Student: The surface this nanobody covers on its target, a bacterial DUF302 domain-containing protein, takes in parts of two helices and the neighbouring strands and loops.

The target is: MLYQLKTRKKILDVARDLEAAAQRHKFGIMGVIDLRAKMQEKGVAYDRDCLIVEVCNPQQAKKVLENHPEISTVLPCRISLYAEGGEVVVATIKPTAMMEMFRAAGLDETARDVERTLTVIMEEACR

The starting binder is: QVQLVESGGGLVQPGRSLRLSCAASGYSLSYFTLAWYRQAPGKQRELVASINSDGKANYADSVKGRFTISRDNGKNTVYLQMNSLKPEDTAVYYCNVYRYDYWGQGTQVTVSS

This is the structural model for those sequences.
């Protein structure tokens, strides 16, 4: 299950505001992947703007990874920015959906807290 | 907003050198490909050089061996070293986040006796 928003802001302005919002909410940016540029560098034609922004709150990551190192396979949290119909879509997989997929029942409160915070970060970036 | 500001243009004699700088602000562009374009009067804007996030550069044939693009991610800045300048290099030079609609206002380079 995805959480997604749309905005008419230019994609790099969204990325900048996402980074600023993440920092206000104690999430750091671990990386940005420009998928269109990466595919073009490898000779693959692809014209849609698509950025993957990796964000992490180290304290929340520690809570998860202490007892569930296998969840590292889907960390850090990824927020995708991609162009669609003159807008930018800002999307993420819900942390609650990820924990359900791993059947990590002891992490429900942590997943809900992360999801709430990501929702706020994403909303601030789109404003 | 993400902003790009070019500097370093001027009037120089043929055979001389200039170094252009482009300072980016508002967002770290270390993950992006940066480019220099130029536009001479009455001509279309043309790509001069680009440098990807890994530091790999590409050049237009007309400037190979004379121009060098470089970047300093710590200063969020891209440079263009222009050697052996020719009158044909006269143009407004623009800094750009490659293939995005983010441009500086440009800096004039004039190569004339």
């Amino acid at each position: 299950m995805l959480y997604q928003l749309k905005t008419r802001k230019k994609i790099l302005d969204v990325a900048r505001d996402l980074e600023a919002a993440a920092q206000r909410h104690k999430f750091g940016i671990m990386g940005v992947i420009d998928l269109r540029a990466k595919m073009q560098e490898k000779g693959v034609a692809y014209d849609r703007d698509c950025l993957i922004v990796e964000v992490c709150n180290p304290q929340q990551a520690k809570k998860v990874l202490e007892n569930h190192p296998e969840i590292s396979t889907v960390l850090p949290c990824r927020i995708s920015l991609y162009a669609e119909g003159g807008e930018v879509v800002v999307a993420t997989i819900k942390p609650t959906a990820m924990m359900e997929m791993f059947r990590a029942a002891g992490l429900d409160e942590t997943a809900r807290d992360v999801e709430r915070t990501l929702t706020v970060i994403m909303e601030e970036a789109c404003r | 907003q993400v902003q790009l500001v070019e500097s370093g243009g001027g009037l120089v004699q043929p055979g001389r050198s200039l170094r252009l700088s482009c300072a980016a602000s508002g967002y770290s562009l270390s993950y992006f490909t940066l480019a220099w374009y130029r536009q001479a009067p009455g001509k279309q804007r043309e790509l001069v050089a680009s440098i990807n996030s890994d530091g790999k550069a590409n050049y237009a044939d007309s400037v190979k061996g004379r121009f060098t693009i470089s970047r300093d991610n710590g200063k969020n800045t891209v440079y263009l070293q222009m050697n052996s300048l020719k009158p044909e290099d006269t143009a407004v030079y623009y800094c750009n986040v490659y293939r995005y609609d983010y441009w500086g206002q440009g800096t004039q380079v004039t190569v004339s006796s």

Numbering runs sequentially along each chain, without an antibody scheme. How do the two meet?

Tutor: The structures and binding outcomes are all computational estimates, and none has been measured. Binder residues Val2, Phe32, Val97, Tyr100 and Tyr102 gather around target Leu12. The binder's CDR1 loop also lies against target Arg16, Gly31 and Val32, while CDR3 reaches target Arg36 and Gln40.

Student: With that design as the current lead, would binding suffer from the binder mutations Gly26→His and Asp101→Asn?

Tutor: No, it is predicted to hold steady, and the lead stays. Position 26 only grazes target Arg16 either way. Position 101 hydrogen-bonds to target Lys10 through its backbone, which Asn does too.

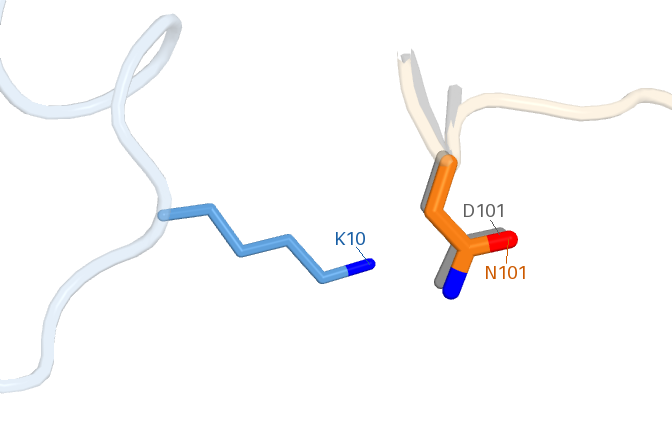
Asp101→Asn beside target Lys10, with the old side chain gray, the new one orange and the target blue. Here and below, any dashes link polar atoms that lie close in one sampled model; the text follows the consensus of the predictions, so the two can differ.

Student: Asn52→Tyr with Arg99→Lys: keep or toss?

Tutor: Toss; predicted binding worsens. Binder Asn52 merely brushes target Glu41, but Arg99 hydrogen-bonds to target Gln40 and forms a salt bridge with target Asp47. The shorter Lys may not reproduce that, though without a reliable pose neither mutation can be singled out.

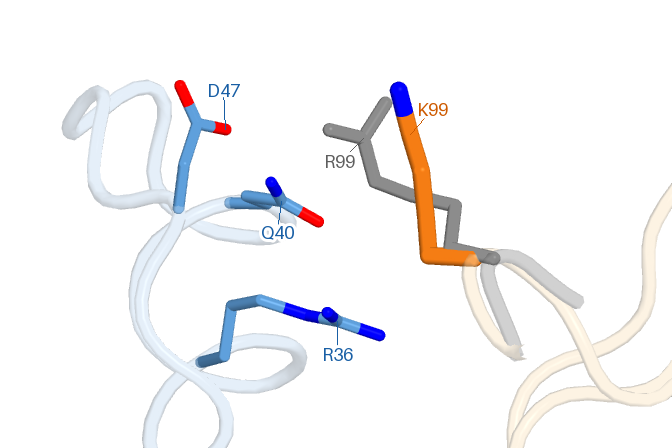
Arg99→Lys near target Arg36, Gln40 and Asp47.

Student: How does Asn52→Gln with Tyr102→Ile compare with the current lead?

Tutor: Its predicted affinity falls short. Binder Tyr102 rests against target Lys10, Leu12 and Asp13 and hydrogen-bonds to the backbone there. Ile lacks both ring and hydroxyl, a possible cause, but the variant's placement is uncertain.

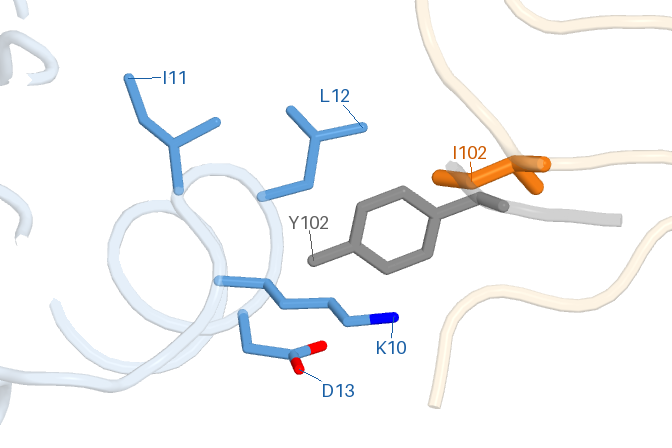
Tyr102→Ile beside target Lys10 through Asp13.

Student: Is Ser30→Arg a gain or a loss?

Tutor: Seemingly a wash in the predictions, so it is not adopted. Neither side chain makes lasting contact with the target.

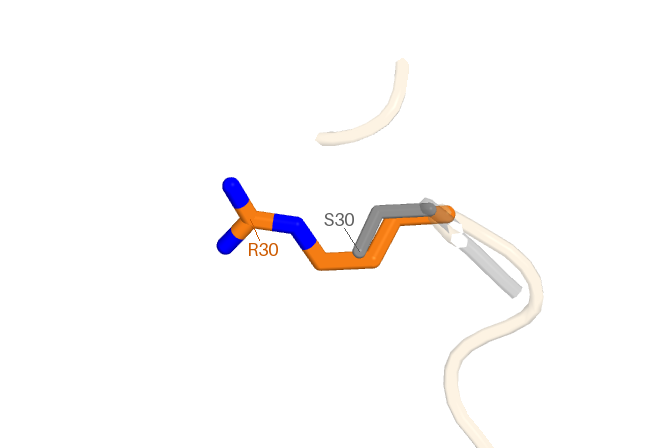
Ser30→Arg, with no target residue near enough to draw.

Student: Does the nanobody bind better with Tyr27→Gln and Tyr31→Phe?

Tutor: No, it is predicted to bind far worse. In the lead, Tyr27 covers target Ala15 and Arg16, and Tyr31 covers target Gly31 and Val32. Losing the first ring or the second hydroxyl could matter, but no dependable pose shows which.

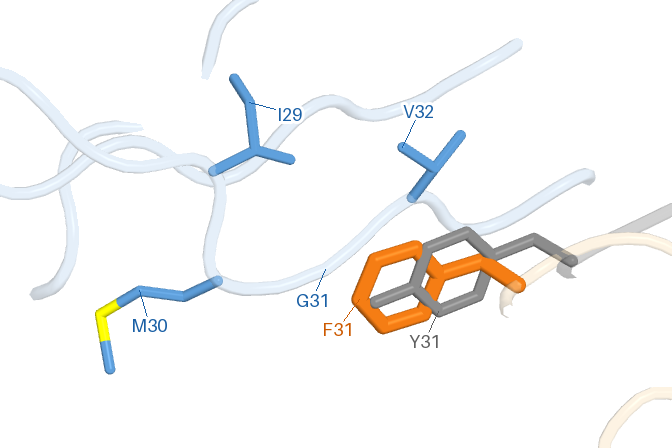
Tyr31→Phe beside target Ile29 through Val32.

Student: Would binding suffer with Leu29→Ile and Thr33→Ala?

Tutor: Yes, it is expected to. The original residues only skim target Leu12 and Glu41, respectively, and the variant's pose is unresolved, so contacts do not explain the loss.

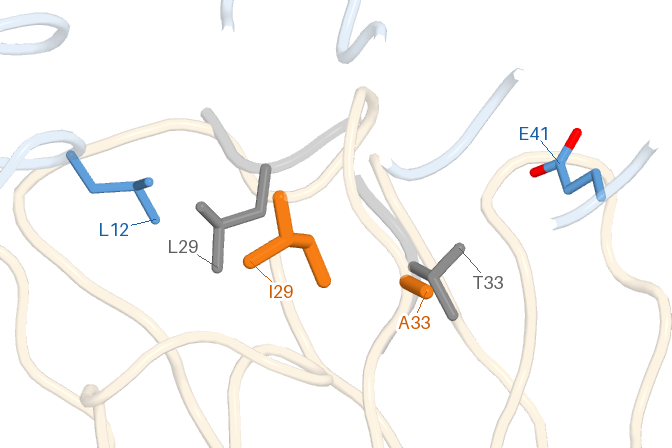
Thr33→Ala and Leu29→Ile with target Leu12 and Glu41.

Student: Tyr100→Leu: keep or toss?

Tutor: Either; computed binding is about the same, so the lead stands. Leu still touches target Ile11 and Leu12 but gives up target Asp49 and the hydrogen bond to target Asp34. Other contacts shift too, yet the hydrophobic packing seems to be what counts here.

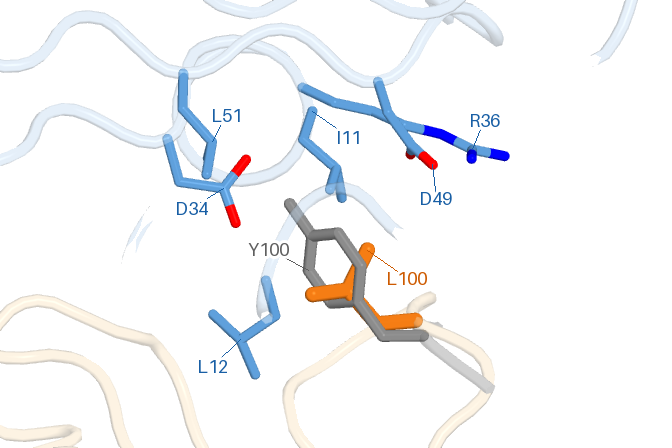
Tyr100→Leu among target Ile11, Leu12, Asp34 and Asp49.

Student: How does Thr33→Phe with Ser53→Asp compare?

Tutor: It far outperforms the current lead in predicted affinity and replaces it. Where Thr hardly reaches target Glu41, Phe lies across target Ala37, Lys38 and Glu41, whose side-chain carbons can support a ring. Binder Asp53 turns a glancing contact with target Lys38 into a salt bridge. Either mutation or both may drive the gain, which comes despite binder Tyr100 and Asp101 losing hydrogen bonds.

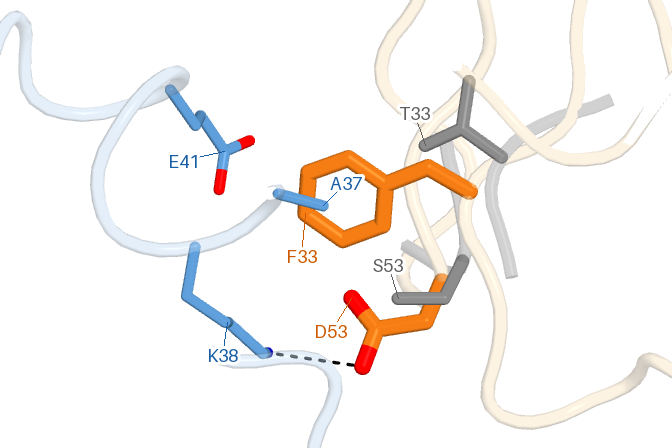
Thr33→Phe and Ser53→Asp beside target Ala37, Lys38 and Glu41.

Student: Is adding Asp54→Gly a gain or a loss?

Tutor: A predicted gain, and it is carried forward. Neither residue steadily touches the target, so the effect looks indirect: Gly may ease the CDR2 turn beside binder Asp53. Elsewhere, binder Tyr100 regains contact with target Asp49.

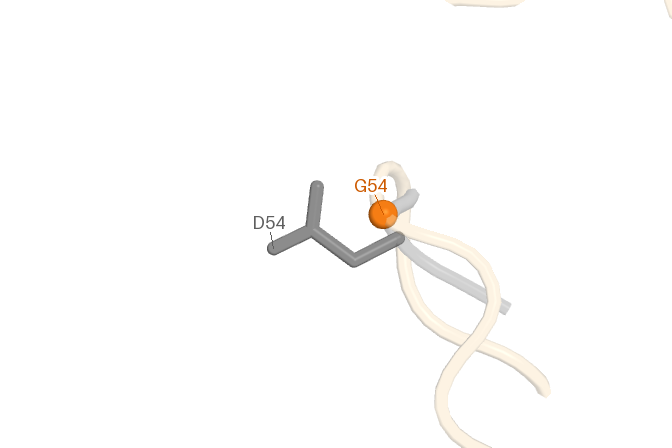
Asp54→Gly, with no target residue within drawing range.

Student: Does it bind better with Phe32→Asp and Asp101→Glu?

Tutor: No, far worse by prediction, with no trustworthy pose. Binder Asp101 now scarcely meets target Lys10, whereas Phe32 nestles among target Leu12, Val32, Asp34 and Leu51. Placing a carboxylate in that largely greasy patch, beside another acid, is the likelier problem.

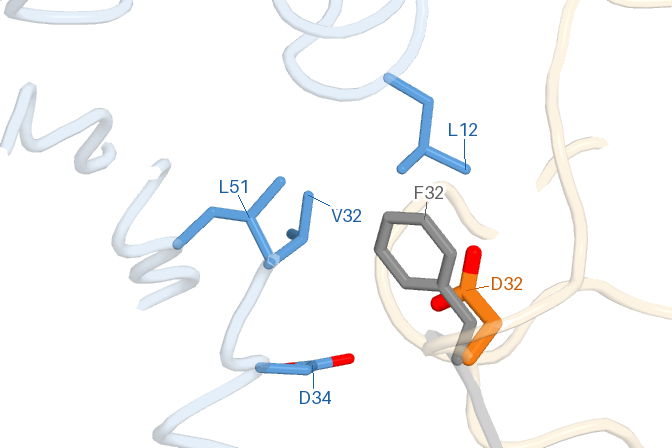
Phe32→Asp, laid onto the earlier design's pose, with target Leu12, Val32, Asp34 and Leu51.

Student: Would binding suffer with Tyr27→Phe and Tyr31→Gly?

Tutor: Yes, predicted binding drops sharply. Phe retains the ring that meets target Ala15, Arg16 and Glu19 in the lead, while Gly removes the one covering target Gly31 and Val32. That removal looks costlier, although the variant cannot be placed reliably.

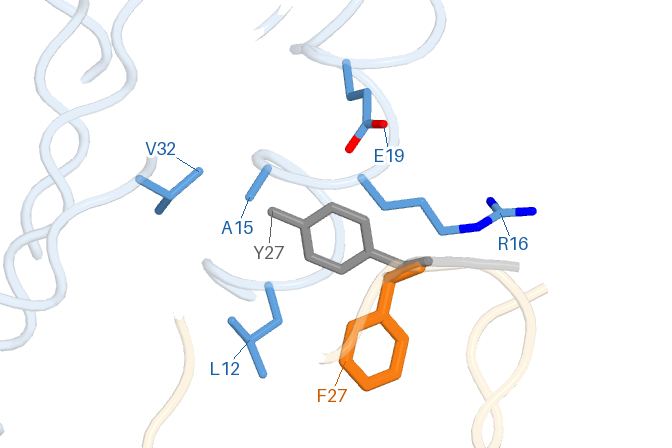
Tyr27→Phe, laid onto the earlier design's pose, near target Ala15, Arg16 and Glu19.

Student: Phe33→Thr with Arg99→Tyr: keep or toss?

Tutor: Toss; modelled binding worsens. Thr loses the ring's packing and only grazes target Ala37. Tyr still hydrogen-bonds to target Gln40, but rests against target Arg36 without the former backbone hydrogen bond. Either change could contribute.

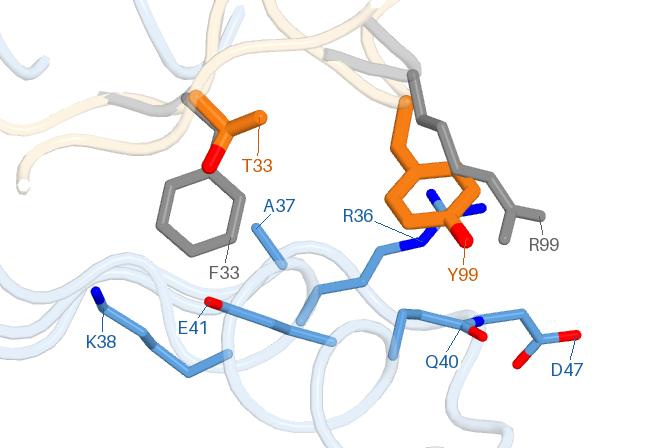
Arg99→Tyr and Phe33→Thr near target Arg36, Ala37, Gln40 and Glu41.

Student: How does Tyr27→Phe with Ser28→Thr compare?

Tutor: It is predicted to bind better and becomes the current lead. The ring trades target Ala15 and Glu19 for the hydrophobic Leu12, keeping Arg16. Thr hydrogen-bonds to target Glu19, where Ser has no stable contact. The credit cannot be divided, but this round points further toward Tyr31→Gly as the earlier culprit.

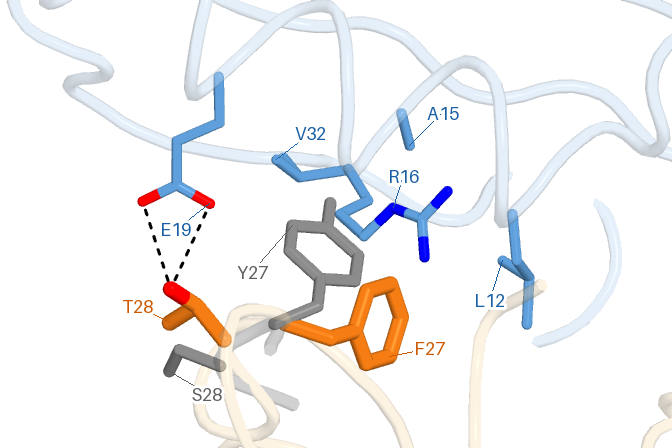
Tyr27→Phe and Ser28→Thr beside target Leu12, Arg16 and Glu19.

Student: Is Tyr100→Val with Tyr102→Asn a gain or a loss?

Tutor: A large predicted loss. Both smaller residues touch only target Leu12. Packing against target Lys10, Ile11, Asp34 and Asp49 disappears, along with both tyrosines' hydrogen bonds, which probably leaves this patch poorly covered.

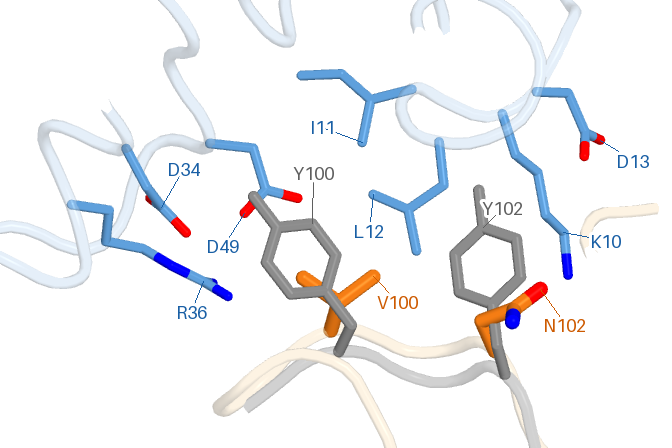
Tyr100→Val and Tyr102→Asn near target Lys10, Ile11, Leu12 and Asp34.

Student: Does it bind better with Phe27→Tyr and Asp53→Ser?

Tutor: No, computed binding is far worse. The ring moves from target Leu12 back to Ala15, and the salt bridge to target Lys38 vanishes. At least one of these contacts seems important.

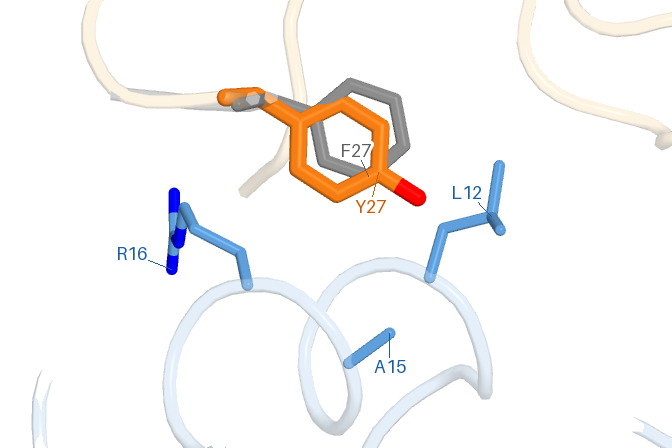
Phe27→Tyr beside target Leu12, Ala15 and Arg16.

Student: Would binding suffer with Thr28→Ile and Tyr31→Val?

Tutor: Yes, heavily, according to the prediction. Ile has no hydroxyl for target Glu19, and Val is probably too small to span target Ile29, Gly31 and Val32 as Tyr does. With the pose uncertain, both explanations are inferences.

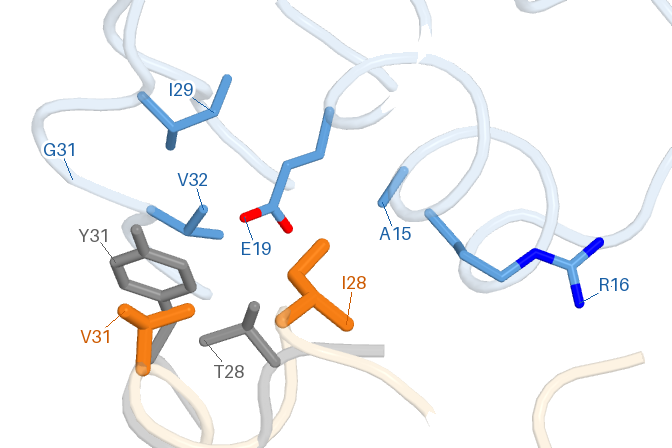
Tyr31→Val and Thr28→Ile near target Glu19, Ile29, Gly31 and Val32.

Student: Phe33→Thr with Arg99→Gly: keep or toss?

Tutor: Either; predicted binding is about level, and the lead is retained. Thr loses contact with the target helix, and Gly loses target Gln40 but, unlike Tyr, preserves the backbone hydrogen bond to target Arg36. Binder Tyr102 gains one to the backbone of target Asp13. This does not fully explain the tolerance, but neither original side chain appears indispensable.

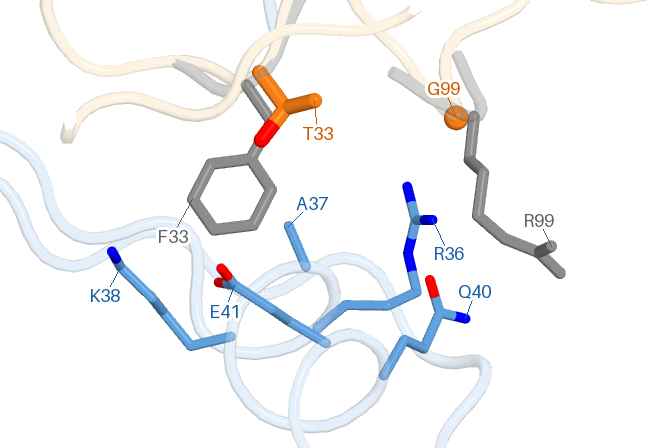
Arg99→Gly and Phe33→Thr near target Arg36, Ala37, Lys38 and Gln40.

Student: How does Phe33→Ile with Tyr100→Val compare?

Tutor: It falls far short in predicted affinity. Ile reaches the same target residues as Phe, but Val retains only target Leu12, and binder Tyr102 loses its hold on that residue. Val is the stronger suspect, perhaps because it misses target Ile11, which the tolerated Leu reaches.

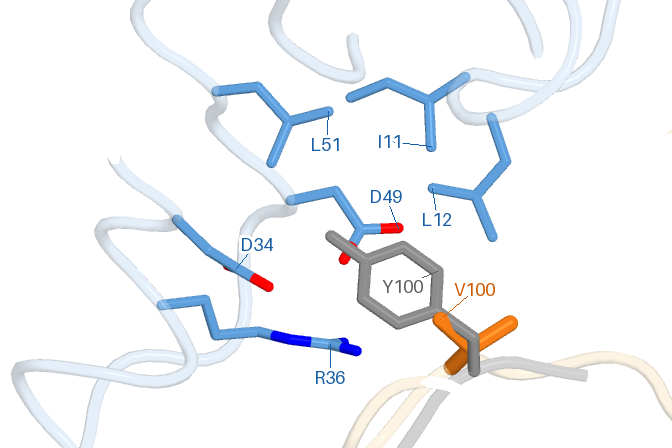
Tyr100→Val among target Ile11, Leu12, Asp34 and Asp49.

Student: Which design is best overall?

Tutor: The one carrying Tyr27→Phe, Ser28→Thr, Thr33→Phe, Ser53→Asp and Asp54→Gly. It is predicted to bind far better than the start, with a confidently modelled interface.

Its sequence is: QVQLVESGGGLVQPGRSLRLSCAASGFTLSYFFLAWYRQAPGKQRELVASINDGGKANYADSVKGRFTISRDNGKNTVYLQMNSLKPEDTAVYYCNVYRYDYWGQGTQVTVSS

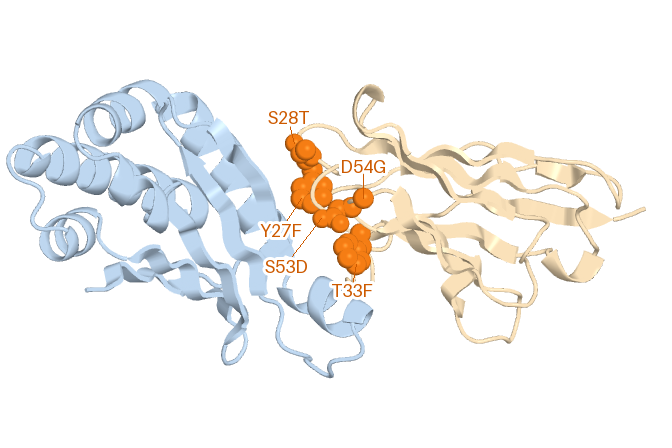
The whole final complex, with the target pale blue, the binder pale orange and side chains that differ from the start as orange spheres.

Student: What does this target want from a binder?

Tutor: The predictions favor hydrophobic cover around target Leu12, supplied by binder Phe27, Phe32, Tyr102 and either Tyr or Leu at 100, with binder Tyr31 lying over the target strand at Gly31 and Val32.

Around that core, they favor a hydroxyl at binder position 28 for target Glu19, an acid at 53 for target Lys38, and Gly at 54. Binder Phe33 suits the target helix at Ala37 to Glu41, although Thr is tolerated there alongside binder Gly99. Most of these preferences rest on paired mutations, so individual contributions remain uncertain.

The changes to avoid, on these predictions, are putting an acid at binder position 32, stripping the rings from 27, 31 or 102, and shortening 100 to Val.